Fitting a minibinder to a P2-like phage integrase

An oily protein surface poses an awkward chemical problem. Burying nonpolar side chains is favorable, but only if the partner matches their shape, and any polar group buried along with them needs a replacement for the water it gives up. The site considered here, on a P2-like phage integrase from Gammaproteobacteria, mixed leucine, isoleucine, valine and phenylalanine with polar side chains and stretches of loop backbone.

The target sequence was: MLKSFDGDNLKVIKLCLATGARWEEAADLTSASVIKYKVTFNNTKNGKNRTVPISASLYKEVYKPEGGRLFLRVDYDFVRETLRAAIPALPVGQSVRVLRHTFASHFMMNGGNILTLQKILGHSNIQQTMTYAHFAPEHLQDAVRFNPLVQQSNIVAC

The starting design, a 64-residue minibinder, was: MPRIREVEPSNSPPIQFAIRYLRERAARGEPPRWAGVVDAERQVLPLLEIDDDGRIRIVEIDLS

Backbone model:
């Protein structure tokens, strides 16, 4: 029987699934980063912030009126090892990134805009985000194919 | 009751999409060999993997 997640680990997992955040971005949140009903993630390398909306339900789960860090009892190694035991195919060293990938794939499956996803994930290069384009619904892929700015044939109006 | 459990594939569209995706990647010899889906109605995270024989294994993580 595999152990399950609870407490602060589960809350961080839910944030990653709801926002596409990397584990450390969600785990290191403070109360100042959570405003009704949004979460702001800081990029530690370039100082750029991104704000991602969250549901009222998730806000209620993570909001901490007393201030300070949101999650005091997180255990990255436990989460990583539990996920790897459940699904051995997960990549070594980046297993917890499955949560961020799950968000991104689901966003695209539901008809999300690839440029919006790029902003949500904080990708500086659209090519990083284009790996998720395959998940878009078939009818939205037709919109890309028939876009007058996409070279599919010798379109005179170009 | 276990909160992480192996389950049979369902007919839900996100699960079937993930299965098809994994089979396409495996047929081309390309990663990934895993995928995740969210089932908000059931408050679970199904994680999928495909083995070398093309068989799909699904493990659900309880999010409730």
């Amino acid at each position: 029987m595999l152990k399950s997640f609870d407490g602060d680990n589960l809350k961080v997992i839910k944030l990653c699934l709801a926002t596409g955040a990397r584990w450390e971005e969600a785990a290191d949140l403070t109360s100042a980063s959570v405003i009704k009903y949004k979460v702001t993630f800081n990029n530690t390398k370039n100082g750029k912030n991104r704000t991602v909306p969250i549901s009222a339900s998730l806000y209620k789960e993570v909001y901490k009126p007393e201030g300070g860090r949101l999650f005091l009892r997180v255990d990255y190694d436990f989460v990583r090892e539990t996920l790897r035991a459940a699904i051995p195919a997960l990549p070594v060293g980046q297993s917890v990134r499955v949560l961020r990938h799950t968000f991104a794939s689901h966003f695209m499956m539901n008809g999300g805009n690839i440029l919006t996803l790029q902003k949500i994930l904080g990708h500086s290069n659209i090519q990083q985000t284009m790996t998720y384009a395959h998940f878009a619904p078939e009818h939205l892929q037709d919109a890309v194919r028939f876009n007058p700015l996409v070279q599919q044939s010798n379109i005179v109006a170009c | 009751m276990p909160r992480i459990r192996e389950v049979e594939p369902s007919n839900s569209p996100p699960i079937q999409f993930a299965i098809r995706y994994l089979r396409e990647r495996a047929a081309r010899g390309e990663p990934p060999r895993w995928a995740g889906v969210v089932d908000a109605e059931r408050q679970v995270l199904p994680l999928l993997e495909i083995d070398d024989d093309g068989r799909i294994r699904i493990v659900e993580i309880d999010l409730s």

The binder met the target through a helix, three strands and the loops at its ends. Its first strand set Trp34 against the target's Leu90, Pro91, Val98 and His101, while the backbone of its Val38 hydrogen-bonded to target His106. Its other strands lay along a surface that included target Leu17, Ala86 and Ile87, and its helix faced target Met109 and Phe135.

A script chose the replacements, and each variant was made from, and compared with, the best design so far. All structures and outcomes here were computed, so experiments might show different effects on binding.

1. The binder replacement p.Leu47Tyr was expected to reduce affinity greatly. Leu47, on the second strand, had rested against target Ile87, and with tyrosine there the complex could not be modelled with confidence. A rigid ring tipped with a hydroxyl may have been a poor fit for this nonpolar spot, although there were no reliable new contacts to check that idea against. The starting design was retained.

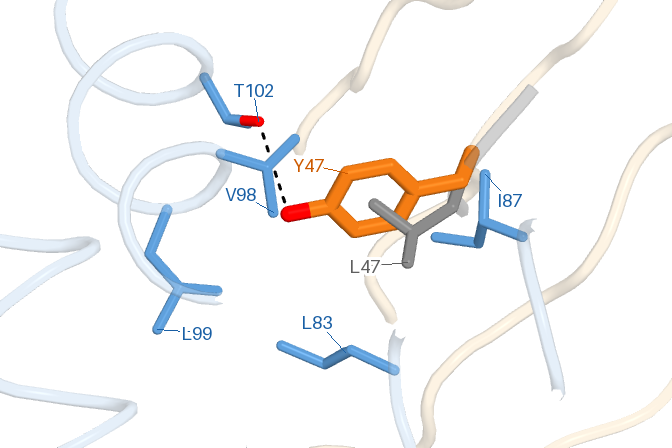
The binder's p.Leu47Tyr replacement, with the old side chain in gray, the new one in orange, and target Leu83, Ile87, Val98, Leu99 and Thr102 in blue. Dashes in these pictures mark polar contacts in a single prediction; the text goes by what most predictions agree on, which may be fewer bonds.

2. With p.Leu48Lys, the binder underperformed badly in silico. Leu48, also on the second strand, had only grazed target Ile87, yet the lysine variant yielded no trustworthy binding arrangement. So slight a contact did not explain so large a loss. Leucine may have helped support the binder's own fold, and it stayed in place.

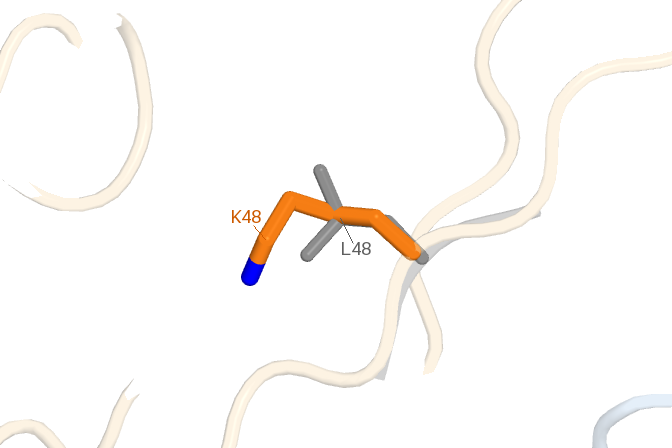
The binder's p.Leu48Lys replacement, with no target residue near enough to be drawn.

3. The variant carrying p.Pro14Tyr was superior by the score. Pro14, in the binder's helix, had made no consistent contact with the target. Tyrosine reached target His106, Met109 and Asn110, and formed a hydrogen bond with the asparagine. Its mixed chemistry probably suited this partly polar patch, since tyrosine offers both a broad face for packing and a hydroxyl for hydrogen bonding. This became the best design so far.

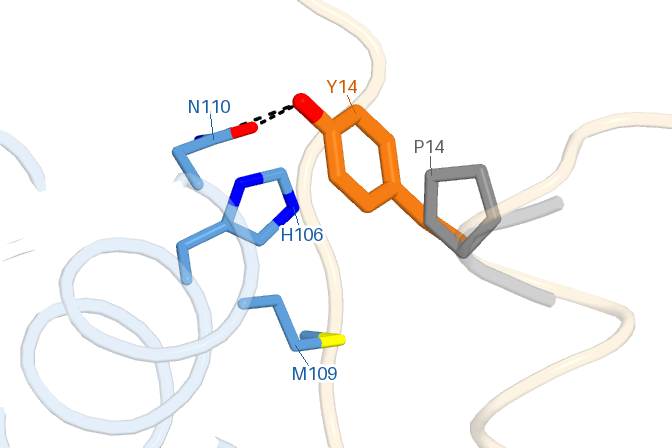
The binder's p.Pro14Tyr replacement beside target His106, Met109 and Asn110.

4. On the second strand, p.Leu45Trp was expected to enhance affinity. The binder's leucine had touched only target Leu17. Tryptophan kept that contact, extended to target Ile13, Leu83, Val98 and Leu99, and hydrogen-bonded to target Thr102. The likely reading was that leucine had left a hydrophobic pocket underfilled, and that the larger indole ring occupied it while finding a partner for its NH group. Trp45 was carried forward with Tyr14.

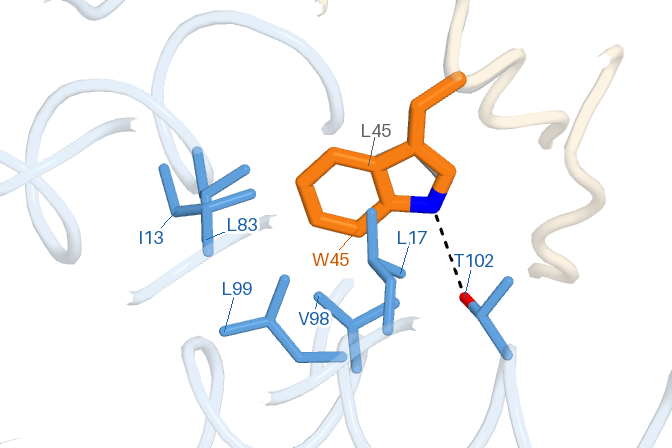
The binder's p.Leu45Trp replacement among target Ile13, Leu17, Leu83, Val98, Leu99 and Thr102.

5. The replacement p.Ile4Thr left the predicted affinity essentially unchanged. Ile4, in the binder's N-terminal loop, had lain against target Ser4, whereas the smaller, more polar threonine found no lasting contact. That bit of packing apparently contributed little in this design. With no gain to show, threonine was not adopted.

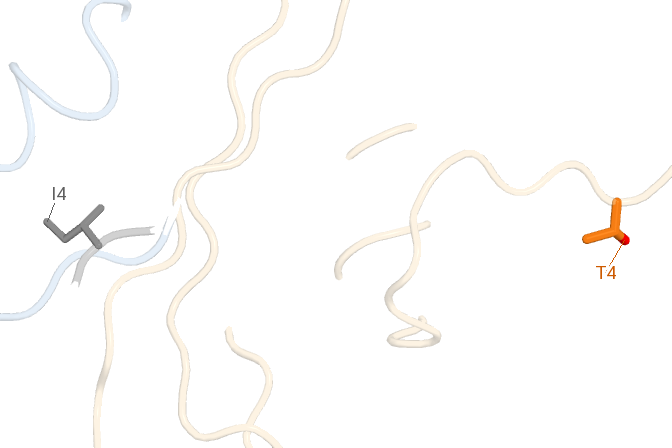
The binder's p.Ile4Thr replacement, with the old binder laid onto the new pose and no target residue close enough to draw.

6. In silico, p.Tyr21Glu performed about as well as the best design so far. Tyr21, in the binder's helix, had leaned on target His134 and Phe135. Glutamate kept only the Phe135 contact, and elsewhere binder Ile4 came against target Lys3. Tolerance of a charge in place of an aromatic ring suggested that this position lay at the rim of the interface, within reach of water. Tyrosine was kept.

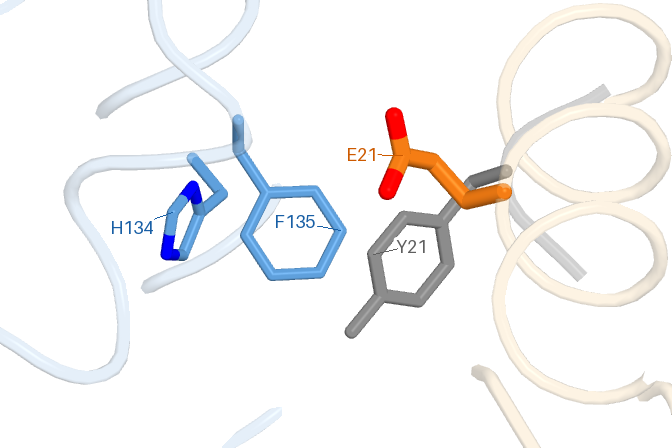
The binder's p.Tyr21Glu replacement next to target His134 and Phe135.

7. The score showed no real difference for p.Glu49Gln. Glu49, on the binder's second strand, had touched target Ile87 and Ala89 and hydrogen-bonded to the backbone of Ala89, and glutamine did all the same things. The two side chains have similar length and shape, and each ends in a group that can accept a hydrogen bond, so the negative charge itself seemed dispensable. The design continued with glutamate.

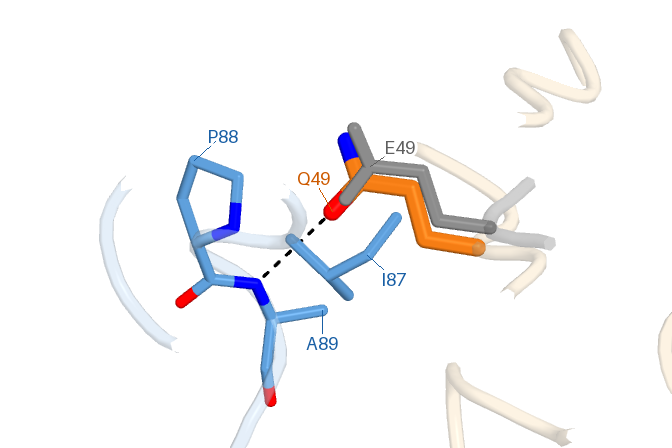
The binder's p.Glu49Gln replacement alongside target Ile87, Pro88 and Ala89.

8. The p.Val37Leu variant was inferior by the score. Val37, on the binder's first strand, had sat against target His106. The longer leucine met target Met109 instead, while binder Arg3 gained a contact with target Ser4. Giving up His106 may have been a poor trade, and valine's branching close to the backbone also tends to suit a strand better. Valine remained.

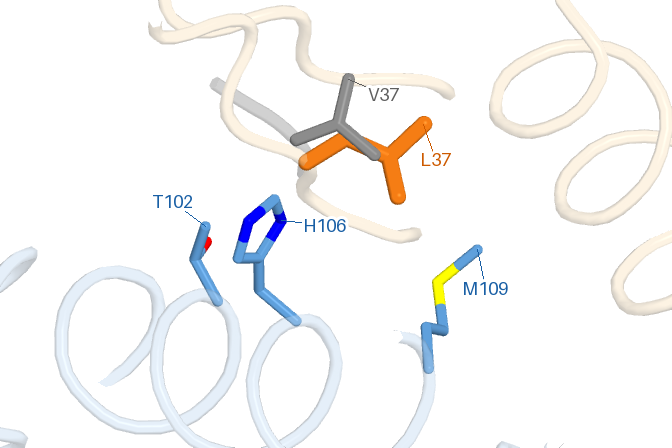
The binder's p.Val37Leu replacement near target Thr102, His106 and Met109.

9. With p.Pro46Arg, the binder outperformed the best design so far in silico. Neither proline nor arginine at this second-strand position made persistent contact with the target. Elsewhere, binder Ile4 gained a backbone-to-backbone hydrogen bond with target Leu2, and binder Val59 lost touch with target Ala86. The benefit was presumably indirect: proline lacks a backbone NH and restricts a strand's geometry, so removing it may have let the sheet around Trp45 settle more favorably. Arg46 joined Tyr14 and Trp45 in the variants that followed.

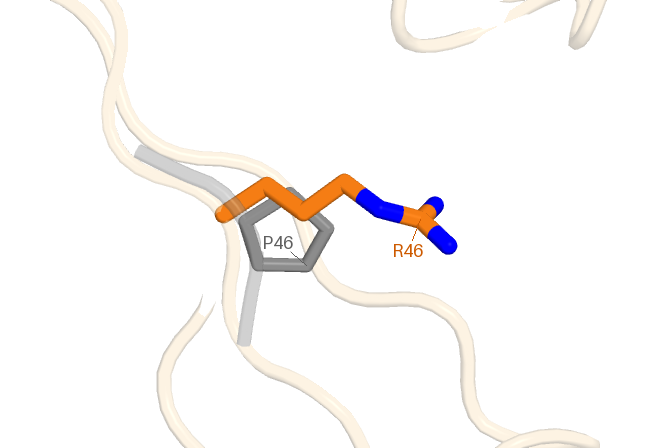
The binder's p.Pro46Arg replacement, with no target residue within drawing distance.

10. Tried again on this updated design, p.Leu47Tyr underperformed by a wide margin in silico. Binder Leu47 now touched target Ile87 and Val98, and tyrosine kept those contacts while adding target Leu90. Binder Ile4 also met target Phe5, and binder Val37 reached target Met109. However, the backbone hydrogen bonds from binder Pro2 to target Ser4 and from binder Ile4 to target Leu2 disappeared, as did the contact between binder Arg3 and target Met1. The ring may have fitted only by shifting the binder, a reminder that extra contacts need not mean a better fit. Leucine stayed.

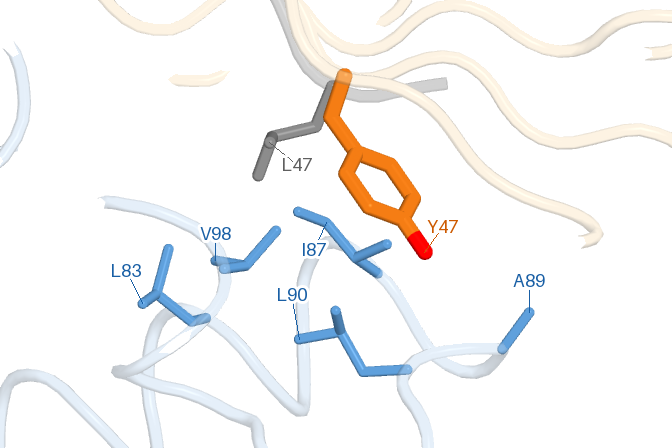
The binder's p.Leu47Tyr replacement among target Leu83, Ile87, Ala89, Leu90 and Val98.

11. A large reduction in affinity was expected for p.Leu47His. Histidine held on to target Ile87 but lost the leucine's contact with target Val98. The binder's N-terminal loop again lost its backbone hydrogen bonds, and its Ile4 left target Ala86 and met target Phe5. New contacts elsewhere, including binder Pro32 against target Phe135 and a hydrogen bond from binder Tyr21 to the backbone of target His134, did not compensate. A flat, polar ring seemed ill suited to these aliphatic neighbors, and the variant was dropped.

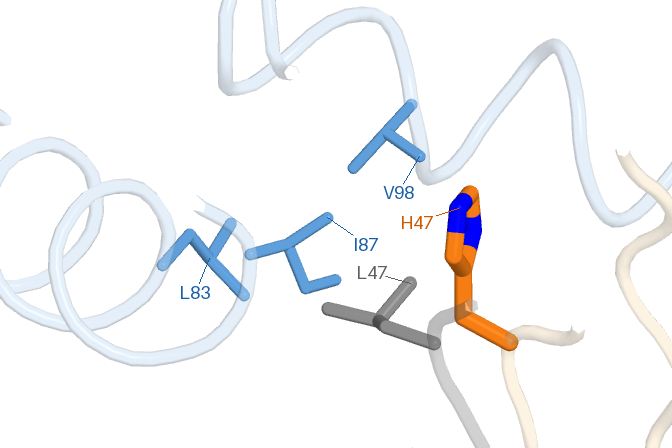
The binder's p.Leu47His replacement facing target Leu83, Ile87 and Val98.

12. On the third strand, p.Arg57Thr was expected to reduce affinity. The binder's arginine had hydrogen-bonded to the backbone of target Ala86, while threonine made no regular contact. Binder Val59 regained its contact with Ala86, but the N-terminal loop lost its backbone hydrogen bonds and its contact with target Met1. Threonine was probably too short to stand in for arginine, whose long side chain can deliver a donor to a distant carbonyl. Arg57 was retained.

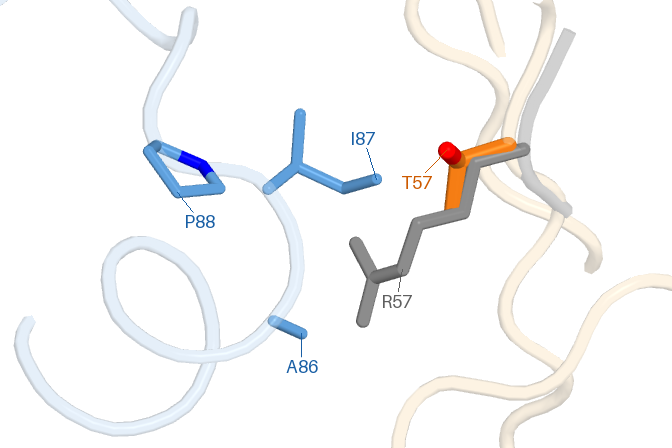
The binder's p.Arg57Thr replacement near target Ala86, Ile87 and Pro88.

13. The p.Leu47Arg variant was far inferior by the score. Where binder Leu47 had nestled against target Ile87 and Val98, arginine gave no dependable model of the complex. Burying a charge among nonpolar residues would be costly. Taken with the tyrosine and histidine results, this suggested a spot suited to a compact aliphatic side chain, though bulk and polarity could not be separated as causes. Leucine was kept again.

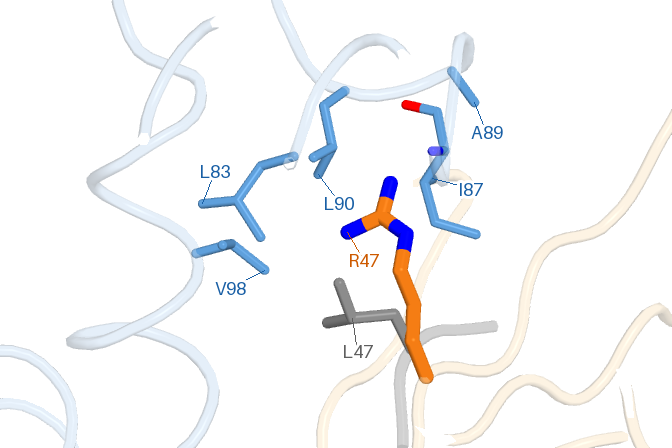
The binder's p.Leu47Arg variant laid onto the earlier design's pose, with target Leu83, Ile87, Ala89, Leu90 and Val98.

14. No appreciable change in affinity was expected from p.Phe17Ser. Phe17, in the binder's helix, had covered target Met109, Phe135 and Pro137, whereas serine only brushed Met109 and Phe135. Elsewhere, binder Trp34 picked up a contact with target Arg97. The contacts did not clearly explain why so much packing could be given up, but as with Tyr21, this part of the helix appeared forgiving. Serine was not carried forward.

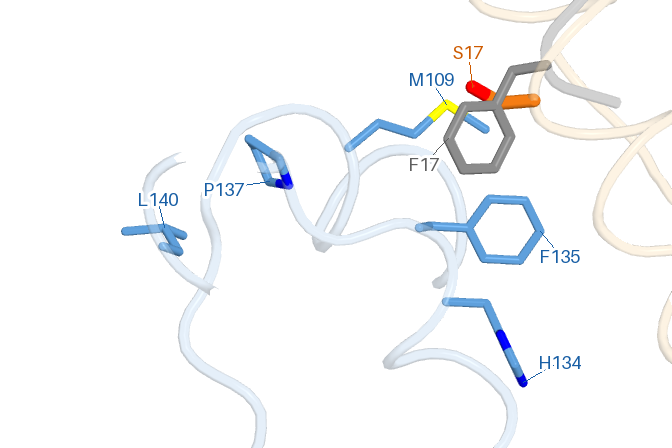
The binder's p.Phe17Ser replacement opposite target Met109, His134, Phe135, Pro137 and Leu140.

15. The binder with p.Glu49Val underperformed in silico. Valine still touched target Ile87, but glutamate's contact with target Ala89 and its hydrogen bond to that residue's backbone were gone. The binder's N-terminal loop also rearranged, losing its earlier backbone pairing as its Pro2 moved against target Thr82 and Ala86 and its Met1 backbone hydrogen-bonded to target Ser4. Since glutamine had been tolerated, the cost probably came from losing reach and a polar tip rather than charge. Glutamate stayed.

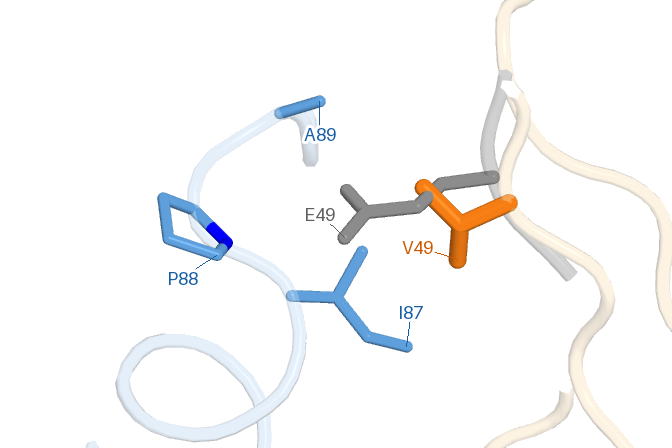
The binder's p.Glu49Val replacement beside target Ile87, Pro88 and Ala89.

16. By the score, p.Glu49Ile was greatly inferior. Like valine, isoleucine kept target Ile87 and lost both the packing and the hydrogen bond at target Ala89. Binder Pro2 again moved to target Thr82 and Ala86, the N-terminal backbone pairing was lost, and binder Ile4 left target Leu2. A new hydrogen bond from the backbone of binder Ser64 to target Lys3 did not rescue the variant, which was discarded. The result fitted a need for a hydrogen-bonding side chain here, although the contacts did not establish why isoleucine cost more than valine.

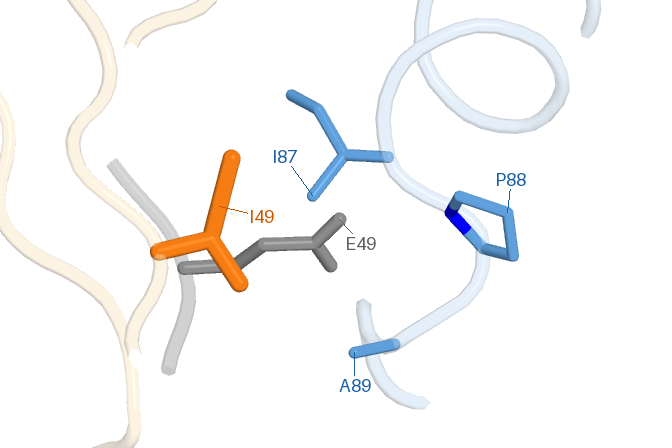
The binder's p.Glu49Ile replacement beside target Ile87, Pro88 and Ala89.

The best design overall was variant 9, which combined p.Pro14Tyr, p.Leu45Trp and p.Pro46Arg. It far outperformed the starting design in silico, and its interface was modelled with confidence.

Its sequence was: MPRIREVEPSNSPYIQFAIRYLRERAARGEPPRWAGVVDAERQVWRLLEIDDDGRIRIVEIDLS

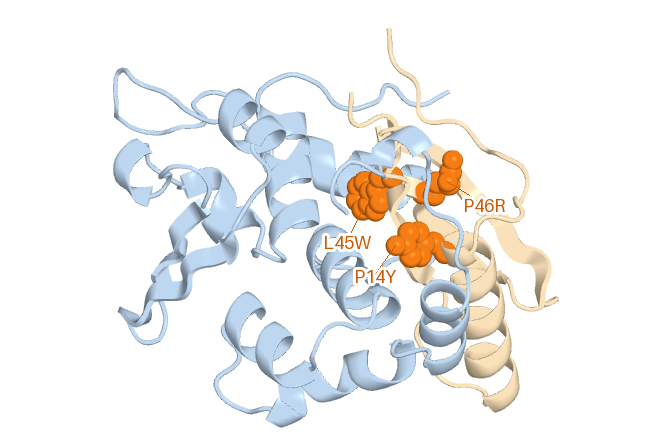
The whole final complex, with the target in pale blue, the binder in pale orange and the side chains that differ from the start as orange spheres.

For this target, the predictions favored a closely fitted hydrophobic center on the binder's second strand. Position 45 did better with a large tryptophan, reaching into the pocket around target Ile13, Leu17, Leu83, Val98 and Leu99 and hydrogen-bonding to Thr102. Position 47 did best with leucine against target Ile87 and Val98. Between them, arginine was preferred to proline at position 46, apparently for indirect reasons.

Around that center, the predictions favored side chains long enough to reach polar partners: tyrosine at binder position 14 for target Asn110, glutamate or glutamine at 49 for the backbone of target Ala89, and arginine at 57 for the backbone of target Ala86. Valine suited binder position 37, next to target His106. Binder Trp34 also made broad contact, though it was never varied, while binder positions 4, 17 and 21 each tolerated a more polar residue. The binder choices that the predictions argued against were polar rings or a positive charge at 47, lysine at 48, leucine at 37, threonine at 57, and branched nonpolar side chains at 49.